The target is a Crp/Fnr family transcriptional regulator from Pseudomonadota, possibly a single domain of it.

Target sequence: MNPNPISADERRLLKRLRALGPAERETLLAFADFLAARAEPSSRPPAVAREPRPVPRPEQESVVGAIKRLSQSYDMLERDVLLHETSALMSAHVLQGRSAHAVIDELEALFARHYHDYRARIAAQD

Starting nanobody, numbered sequentially rather than by an antibody scheme: QVQLVESGGGLVQVGGSLRLSCVVSGSSLRLYPLGWYRQAPGKRREMVADINYEGSTIYAGSVKGRFTISRDNAKKTSYLQMNNVKPEDTGVYYCRLISSAGYWGQGTQVTVSS

The two are predicted to dock like this:
């Protein structure tokens, strides 16, 4: 096998990362962390599902900040399932001019809906 | 500023019925799951039932077939119909709006007596 198993995509990513300034590099790494974050329910269902960490919504918040906060609060949820819907809401903010506040409201509801589905899976294993 | 106010608790005889209500003030009810939890003395708070916006429900095994959760999004209200109650159903029942902010009601006492 290739003694250096870095894929073409990995090489491309590293090239872009190295060309970025410090702030952009931090942003790229934060989004990569979001995408890579593990969403594992307990391997055996406990008597109760894991609870989200209560994190108050700030009065002033960016859409990216809200995604980070909600991901931290709902750490049991799978990130790749959420990616499509969070990207759509980000696009509504950036491209269609929807306010950050309105988009963050929808993000709150999106994560809460996925948490309900997680709860349903735990309850079905009884 | 989301607020949840429970009502309908009280004393009920074994095998009887009781209906709990939870009125939610705030603008986002239709997007959030609503839940009922309970806490018996000396025990951890446990889930009783959840219902999402679309009406899909989840029940704890100990209450399946006896309790029914419902919601009226126009009235911003969740209901828990408790039928065929048992002594182990005694506790404080809390309404919850399931969100990252952790909104809970104050609780309403349900006491099941023989």
């Amino acid at each position: 096998m290739n003694p250096n198993p870095i894929s073409a995509d990995e090489r491309r990513l590293l090239k872009r990362l190295r060309a970025l300034g410090p702030a952009e590099r931090e942003t790229l790494l934060a989004f990569a962390d979001f995408l890579a974050a593990r969403a594992e329910p307990s391997s055996r269902p406990p008597a109760v599902a894991r609870e989200p960490r209560p994190v108050p919504r700030p009065e002033q918040e960016s859409v990216v900040g809200a995604i980070k906060r909600l991901s931290q609060s709902y750490d049991m949820l799978e990130r790749d399932v959420l990616l499509h819907e969070t990207s759509a809401l980000m696009s509504a903010h950036v491209l269609q001019g929807r306010s950050a506040h309105a988009v963050i409201d929808e993000l709150e509801a999106l994560f809460a809906r996925h948490y309900h589905d997680y709860r349903a899976r735990i309850a079905a294993q009884d | 500023q989301v607020q949840l106010v429970e009502s309908g608790g009280g004393l009920v005889q074994v095998g009887g019925s009781l209906r709990l209500s939870c009125v939610v003030s705030g603008s986002s009810l239709r997007l959030y799951p609503l839940g009922w939890y309970r806490q018996a003395p000396g025990k951890r708070r446990e889930m009783v039932a959840d219902i999402n916006y679309e009406g899909s429900t989840i029940y704890a095994g100990s209450v399946k077939g006896r309790f029914t959760i419902s919601r009226d999004n126009a009235k911003k209200t969740s209901y828990l119909q408790m039928n065929n109650v048992k002594p182990e159903d005694t506790g404080v029942y809390y309404c919850r709006l399931i969100s990252s902010a952790g909104y809970w009601g104050q609780g309403t006492q349900v006491t099941v007596s023989s």

All structures and outcomes here are computed, not measured, and come from assessing predicted binding interfaces.

Q: Is the first trial, Ile51Tyr in CDR2, a predicted downgrade from the starting design?

A: Yes, a downgrade. Ile51 only grazes target His116, and the tyrosine variant has no reliable pose. So marginal a contact does not explain the loss.

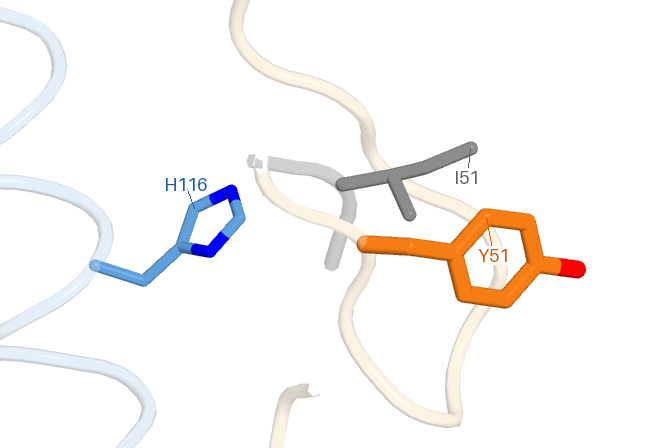
Ile51Tyr beside target His116, with the old side chain gray, the new one orange and target residues blue. Here and below, any dashes link polar atoms that lie close in one sampled model; a bond that most other predictions lack is treated as absent in the text.

Q: How does Arg96Tyr, in CDR3, affect predicted binding?

A: Negatively. Arg96 forms a salt bridge with target Glu51, though it also lies near the positive target Arg119. The variant cannot be placed confidently, suggesting that the bridge matters more than the repulsion.

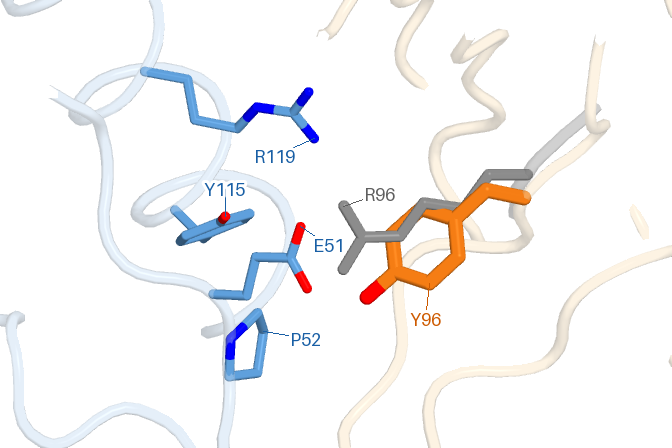
Arg96Tyr with target Glu51, Pro52, Tyr115 and Arg119.

Q: With Ser99Phe in CDR3, is predicted binding increased, decreased or unchanged?

A: Decreased. Ser99 just brushes target Tyr74 and Glu108. With phenylalanine the pose becomes uncertain, perhaps because there is little room for a large side chain.

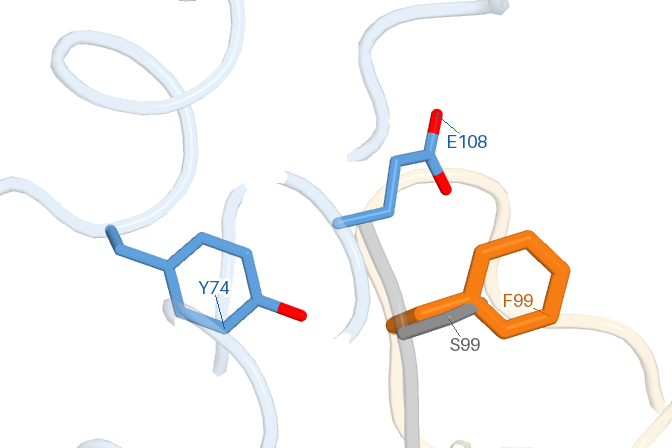
Ser99Phe with target Tyr74 and Glu108.

Q: Should Ile98Trp/Ser100Val, both in CDR3, count as a predicted downgrade?

A: Yes. Ile98 rests against target Tyr115. Ser100 hydrogen-bonds to target Arg69 and Glu108, makes backbone hydrogen bonds with target Val55 and Tyr74, and packs against the latter. No dependable pose emerges, and either replacement could be responsible.

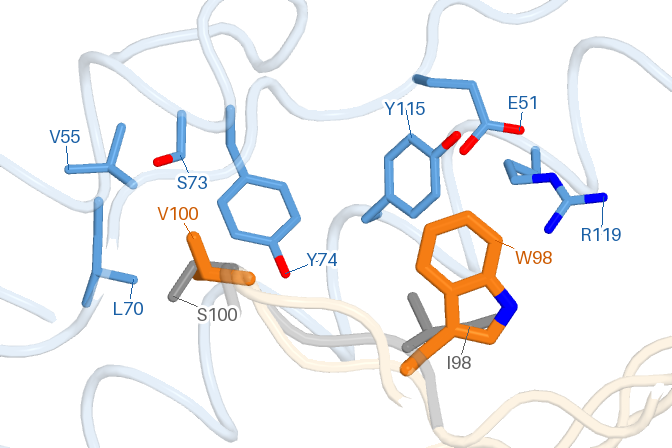
Ile98Trp/Ser100Val with target residues including Val55, Tyr74 and Tyr115.

Q: What does Pro33Gln/Ser100Asp, spanning CDR1 and CDR3, do to expected binding?

A: It weakens it. Pro33 lies against target Ala112 and His116, and the variant lacks a convincing pose. Glutamine gives up a rigid ring, while aspartate could bring negative charge near target Glu108, but the two effects cannot be separated.

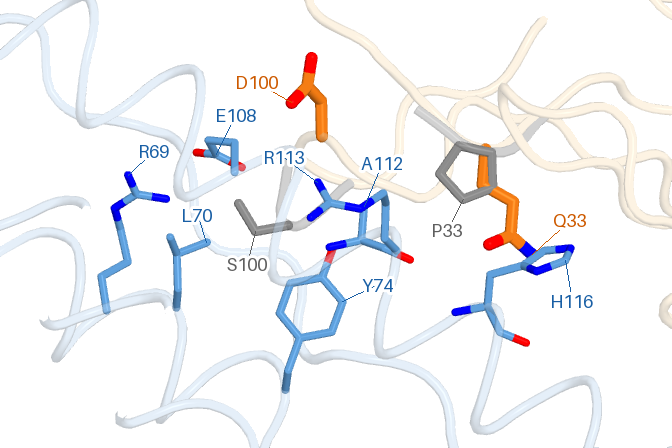
Pro33Gln/Ser100Asp laid onto the earlier design's pose, with target residues including Glu108, Ala112 and His116.

Q: Does Tyr32Lys, in CDR1, increase modelled binding, decrease it or leave it unchanged?

A: It is about unchanged. Tyr32 packs against target Glu108, Ala109 and Ala112, whereas lysine finds no lasting partner. Binder Pro33 also loses target His116, and binder Ser100 its backbone bond to target Tyr74. The contacts do not explain why this costs so little. The starting sequence remains the working design.

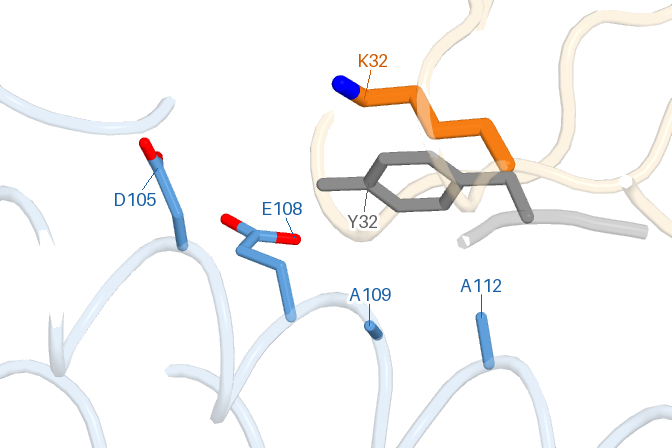
Tyr32Lys with target Asp105, Glu108, Ala109 and Ala112.

Q: Is Ala101Ser, in CDR3, a predicted step down from the working design?

A: No, essentially a lateral move, and it is not kept. Alanine skims target Pro54 and Val55, and serine skims target Val55 and Arg57, so the added hydroxyl apparently finds little to do.

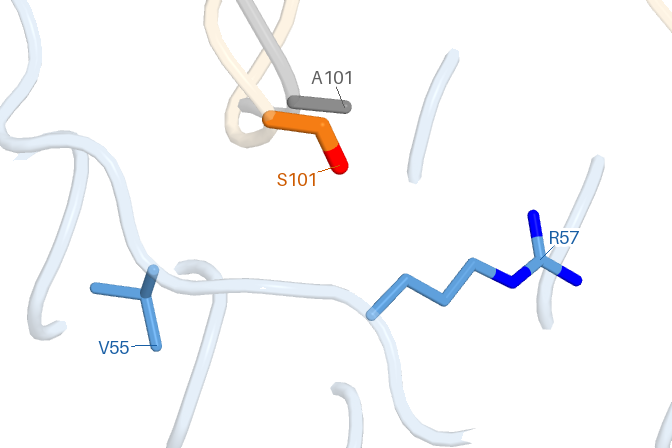
Ala101Ser with target Val55 and Arg57.

Q: How is predicted binding affected by Ser100Pro in CDR3?

A: Positively, and this becomes the working design. Serine's hydrogen bonds give way to proline packing against target Pro52, Ser73 and Tyr74, while binder Tyr32 gains a hydrogen bond to target Glu108. A compact ring that stiffens the loop may suit this spot better than a polar group.

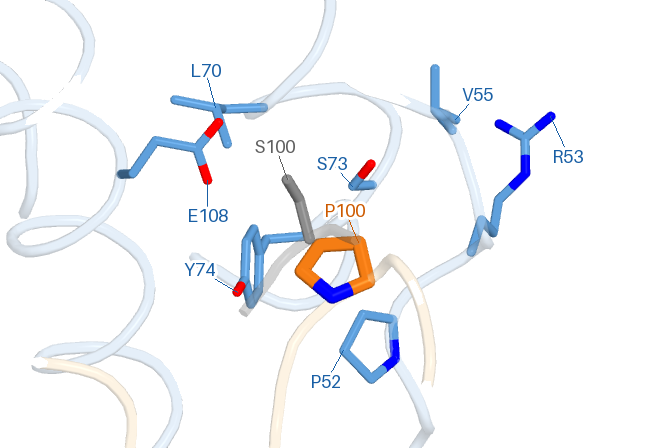
Ser100Pro with target residues including Pro52, Ser73, Tyr74 and Glu108.

Q: Classify the predicted effect of Ile58His, in CDR2, on binding: increased, decreased or unchanged?

A: Decreased, sharply. Ile58 lies across His116, Arg119 and Ala120 on a target helix. In this trial the flatter, more polar histidine yields no trustworthy pose, leaving no new contacts to show why.

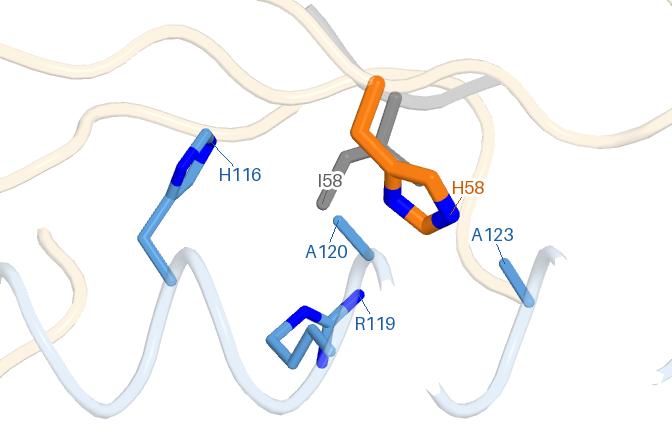
Ile58His with target His116, Arg119, Ala120 and Ala123.

Q: Is Asn52Phe/Arg96Leu, in CDR2 and CDR3, a predicted downgrade?

A: Yes, a large one, with no reliable pose. Asn52 sits against target His116, where phenylalanine adds bulk, and leucine cannot keep Arg96's salt bridge to target Glu51. Either replacement may be to blame.

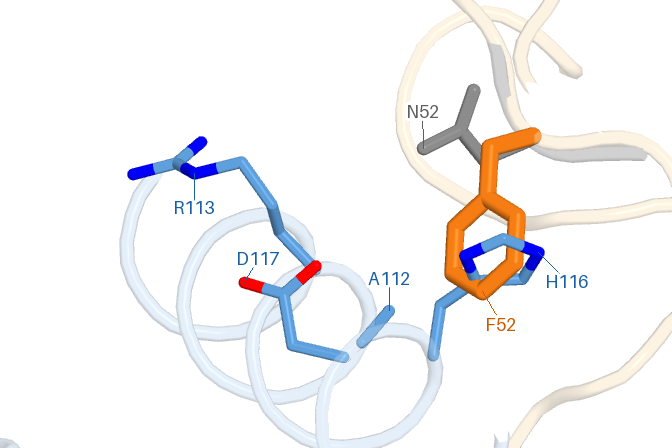
Asn52Phe, with the variant laid onto the earlier design's pose, near target Ala112, Arg113, His116 and Asp117.

Q: How does Leu29Met, in CDR1, affect expected binding?

A: It doesn't, really. Neither side chain keeps in touch with the target, so this exchange of similar hydrophobic residues probably goes unfelt. Leucine stays.

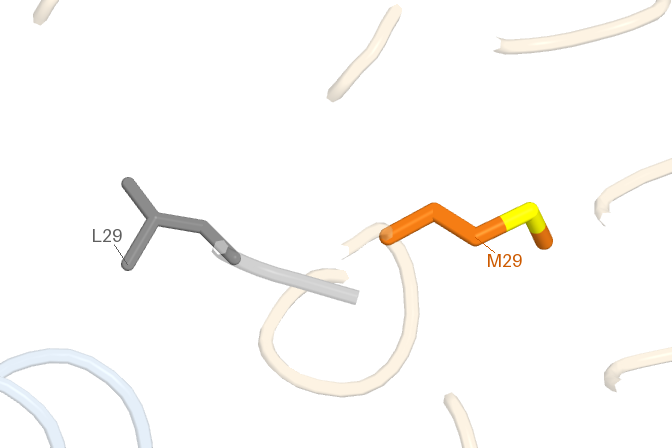
Leu29Met, with the old binder laid onto the new pose and no target residue close enough to draw.

Q: With Ile58Gln in CDR2, is modelled binding increased, decreased or unchanged?

A: Greatly decreased. The variant cannot be positioned with confidence. Flexible, polar glutamine may cover target His116, Arg119 and Ala120 less well than isoleucine does.

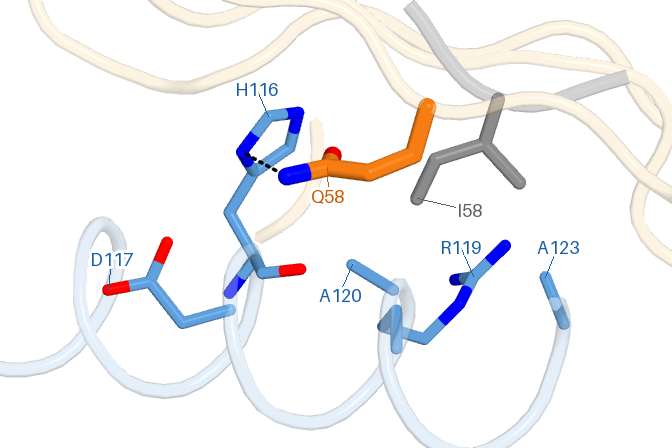
Ile58Gln with target residues including His116, Arg119 and Ala120.

Q: Should Asp50Glu, in CDR2, be considered a predicted downgrade?

A: No, an upgrade, and it joins Pro100 in the working design. Glutamate keeps the salt bridge to target Arg119 and also packs against it, plausibly thanks to its extra methylene. Binder Ser56 gains a backbone hydrogen bond to target His116, while binder Pro33 loses its contact there.

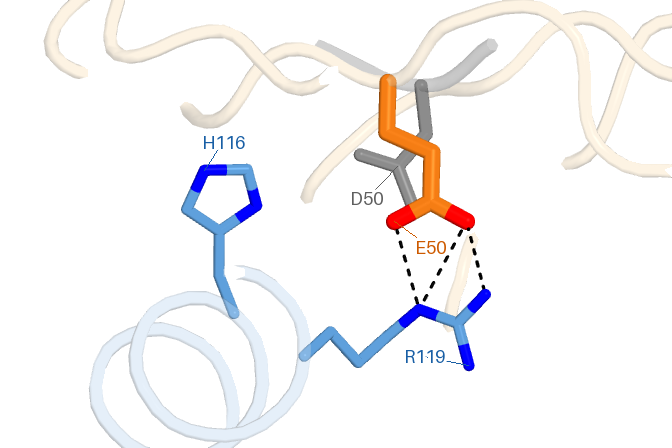
Asp50Glu with target His116 and Arg119.

Q: How is predicted binding affected by Tyr32Trp in CDR1?

A: Very negatively. Tyr32 hydrogen-bonds to target Glu108 and packs against target Ala112. Tryptophan touches both but makes no hydrogen bond. Since lysine was tolerated earlier without that bond, the larger ring's fit may be part of the problem.

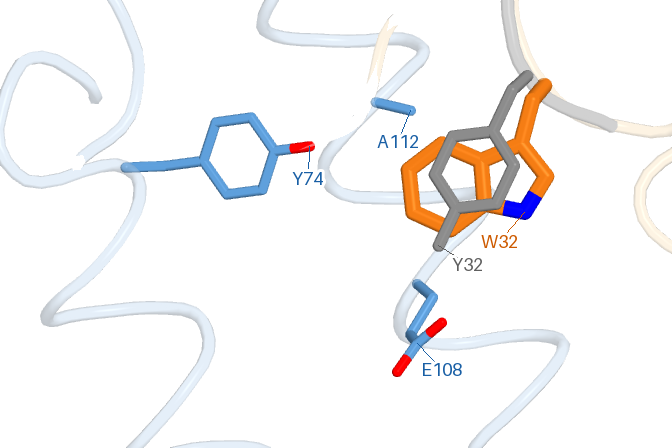
Tyr32Trp with target Tyr74, Glu108 and Ala112.

Q: Does Tyr32Asn/Ser99Arg, in CDR1 and CDR3, raise predicted binding, lower it or leave it unchanged?

A: It lowers it steeply, and the pose is uncertain. Asparagine may be too short to reproduce Tyr32's contacts, while arginine adds bulk where Ser99 lightly touches target Pro52 and Tyr74. This trial cannot divide the blame.

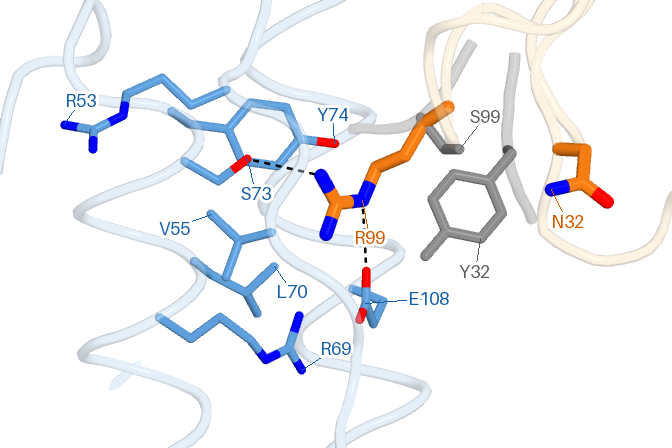
Tyr32Asn/Ser99Arg with target residues including Ser73, Tyr74 and Glu108.

Q: Is Pro100Phe, in CDR3, a predicted downgrade from the working design?

A: Yes, a severe one. Proline nestles against target Pro52, Ser73 and Tyr74, but phenylalanine gives no credible pose. Proline's size and backbone constraint seem to count for more than hydrophobicity alone.

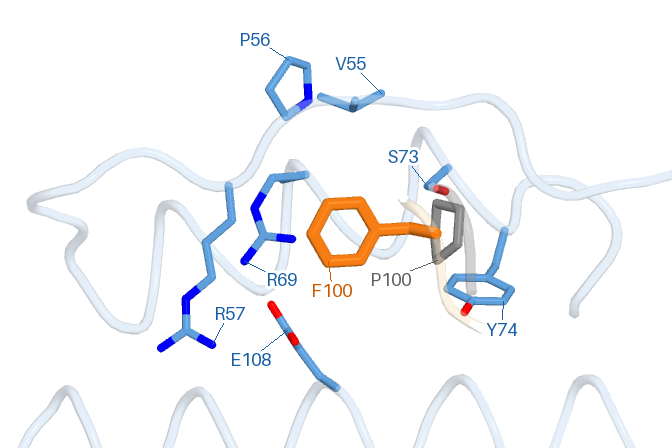
Pro100Phe with target residues including Val55, Ser73 and Tyr74.

Q: How does Arg96Tyr affect expected binding with Glu50 and Pro100 in place?

A: Very negatively. Arg96 still pairs with target Glu51, and the variant again has no reliable pose. Uncharged tyrosine cannot supply that salt bridge, which likely helps anchor CDR3.

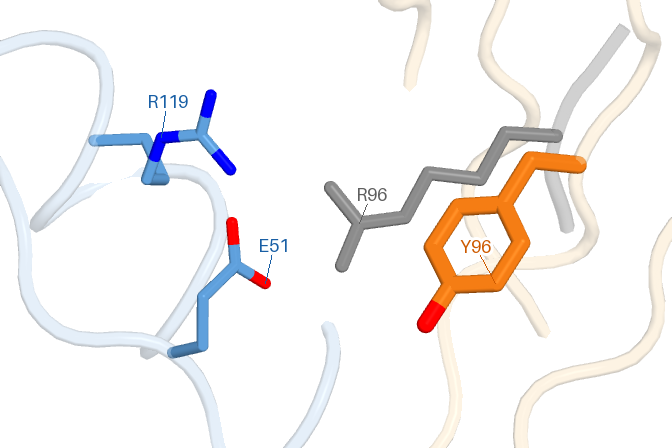
Arg96Tyr with target Glu51 and Arg119.

Q: Classify the predicted effect of Ile58His/Ala101Glu, in CDR2 and CDR3, on binding: increased, decreased or unchanged?

A: Increased, and both replacements are kept. His58 covers target His116, Arg119 and Ala120, as isoleucine did, and neither Ala101 nor Glu101 makes a steady target contact, so the contacts do not explain the gain. Histidine fared badly before, but Glu50 and Glu101 were absent then. Its effect appears to depend on context, and neither replacement can be credited alone.

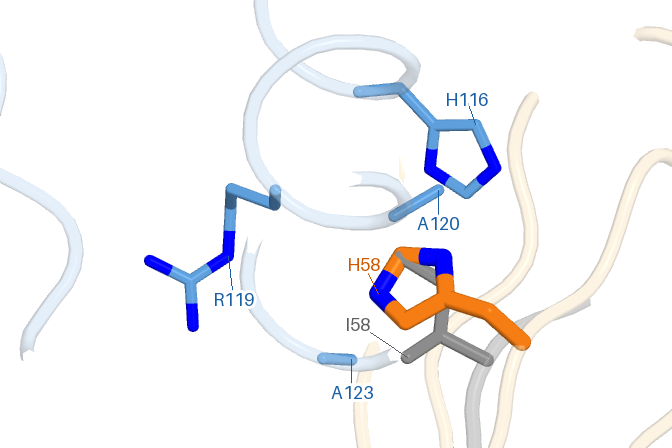
Ile58His with target His116, Arg119, Ala120 and Ala123.

The best design overall carries Asp50Glu/Ile58His/Ser100Pro/Ala101Glu. It is predicted to bind far better than the start, with moderate confidence in its interface.

Final sequence: QVQLVESGGGLVQVGGSLRLSCVVSGSSLRLYPLGWYRQAPGKRREMVAEINYEGSTHYAGSVKGRFTISRDNAKKTSYLQMNNVKPEDTGVYYCRLISPEGYWGQGTQVTVSS

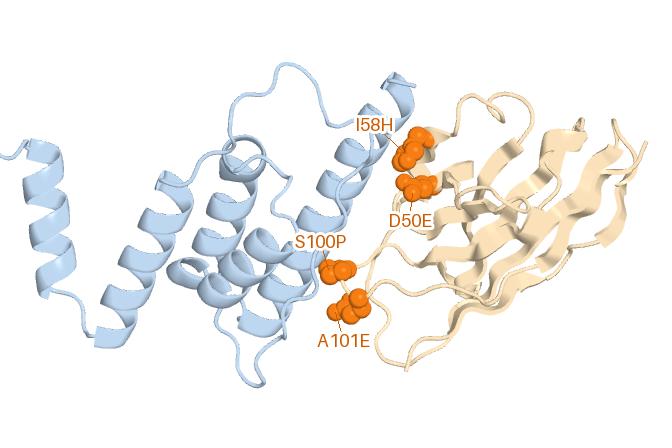
The whole final complex, with the target pale blue, the binder pale orange and side chains that differ from the start as orange spheres.

Q: What do the predictions favor in a binder for this target?

A: They favor complementary charges and compact packing. Target Arg119 takes a salt bridge from binder position 50, preferably glutamate, and a hydrogen bond from framework Tyr37. Target Glu51 favors arginine at binder position 96. In the final model, binder Arg30 also pairs with target Asp105 and Glu108, despite lying near target Arg57, though no trial tests it.

Along the target helix, binder Leu31 meets Ala109, Tyr32 meets Ala112 and Ile98 meets Tyr115, while binder Pro33, Asn52 and Ser56 gather at target His116. Binder position 58 covers target His116, Arg119 and Ala120 with isoleucine or, in the final context, histidine. Target Pro52, Ser73 and Tyr74 favor proline at binder position 100.

The predictions argue against removing the binder's Arg96, against glutamine at 58, and against larger aromatic side chains at 32, 51, 99 and 100, even where the original residue hardly reaches the target.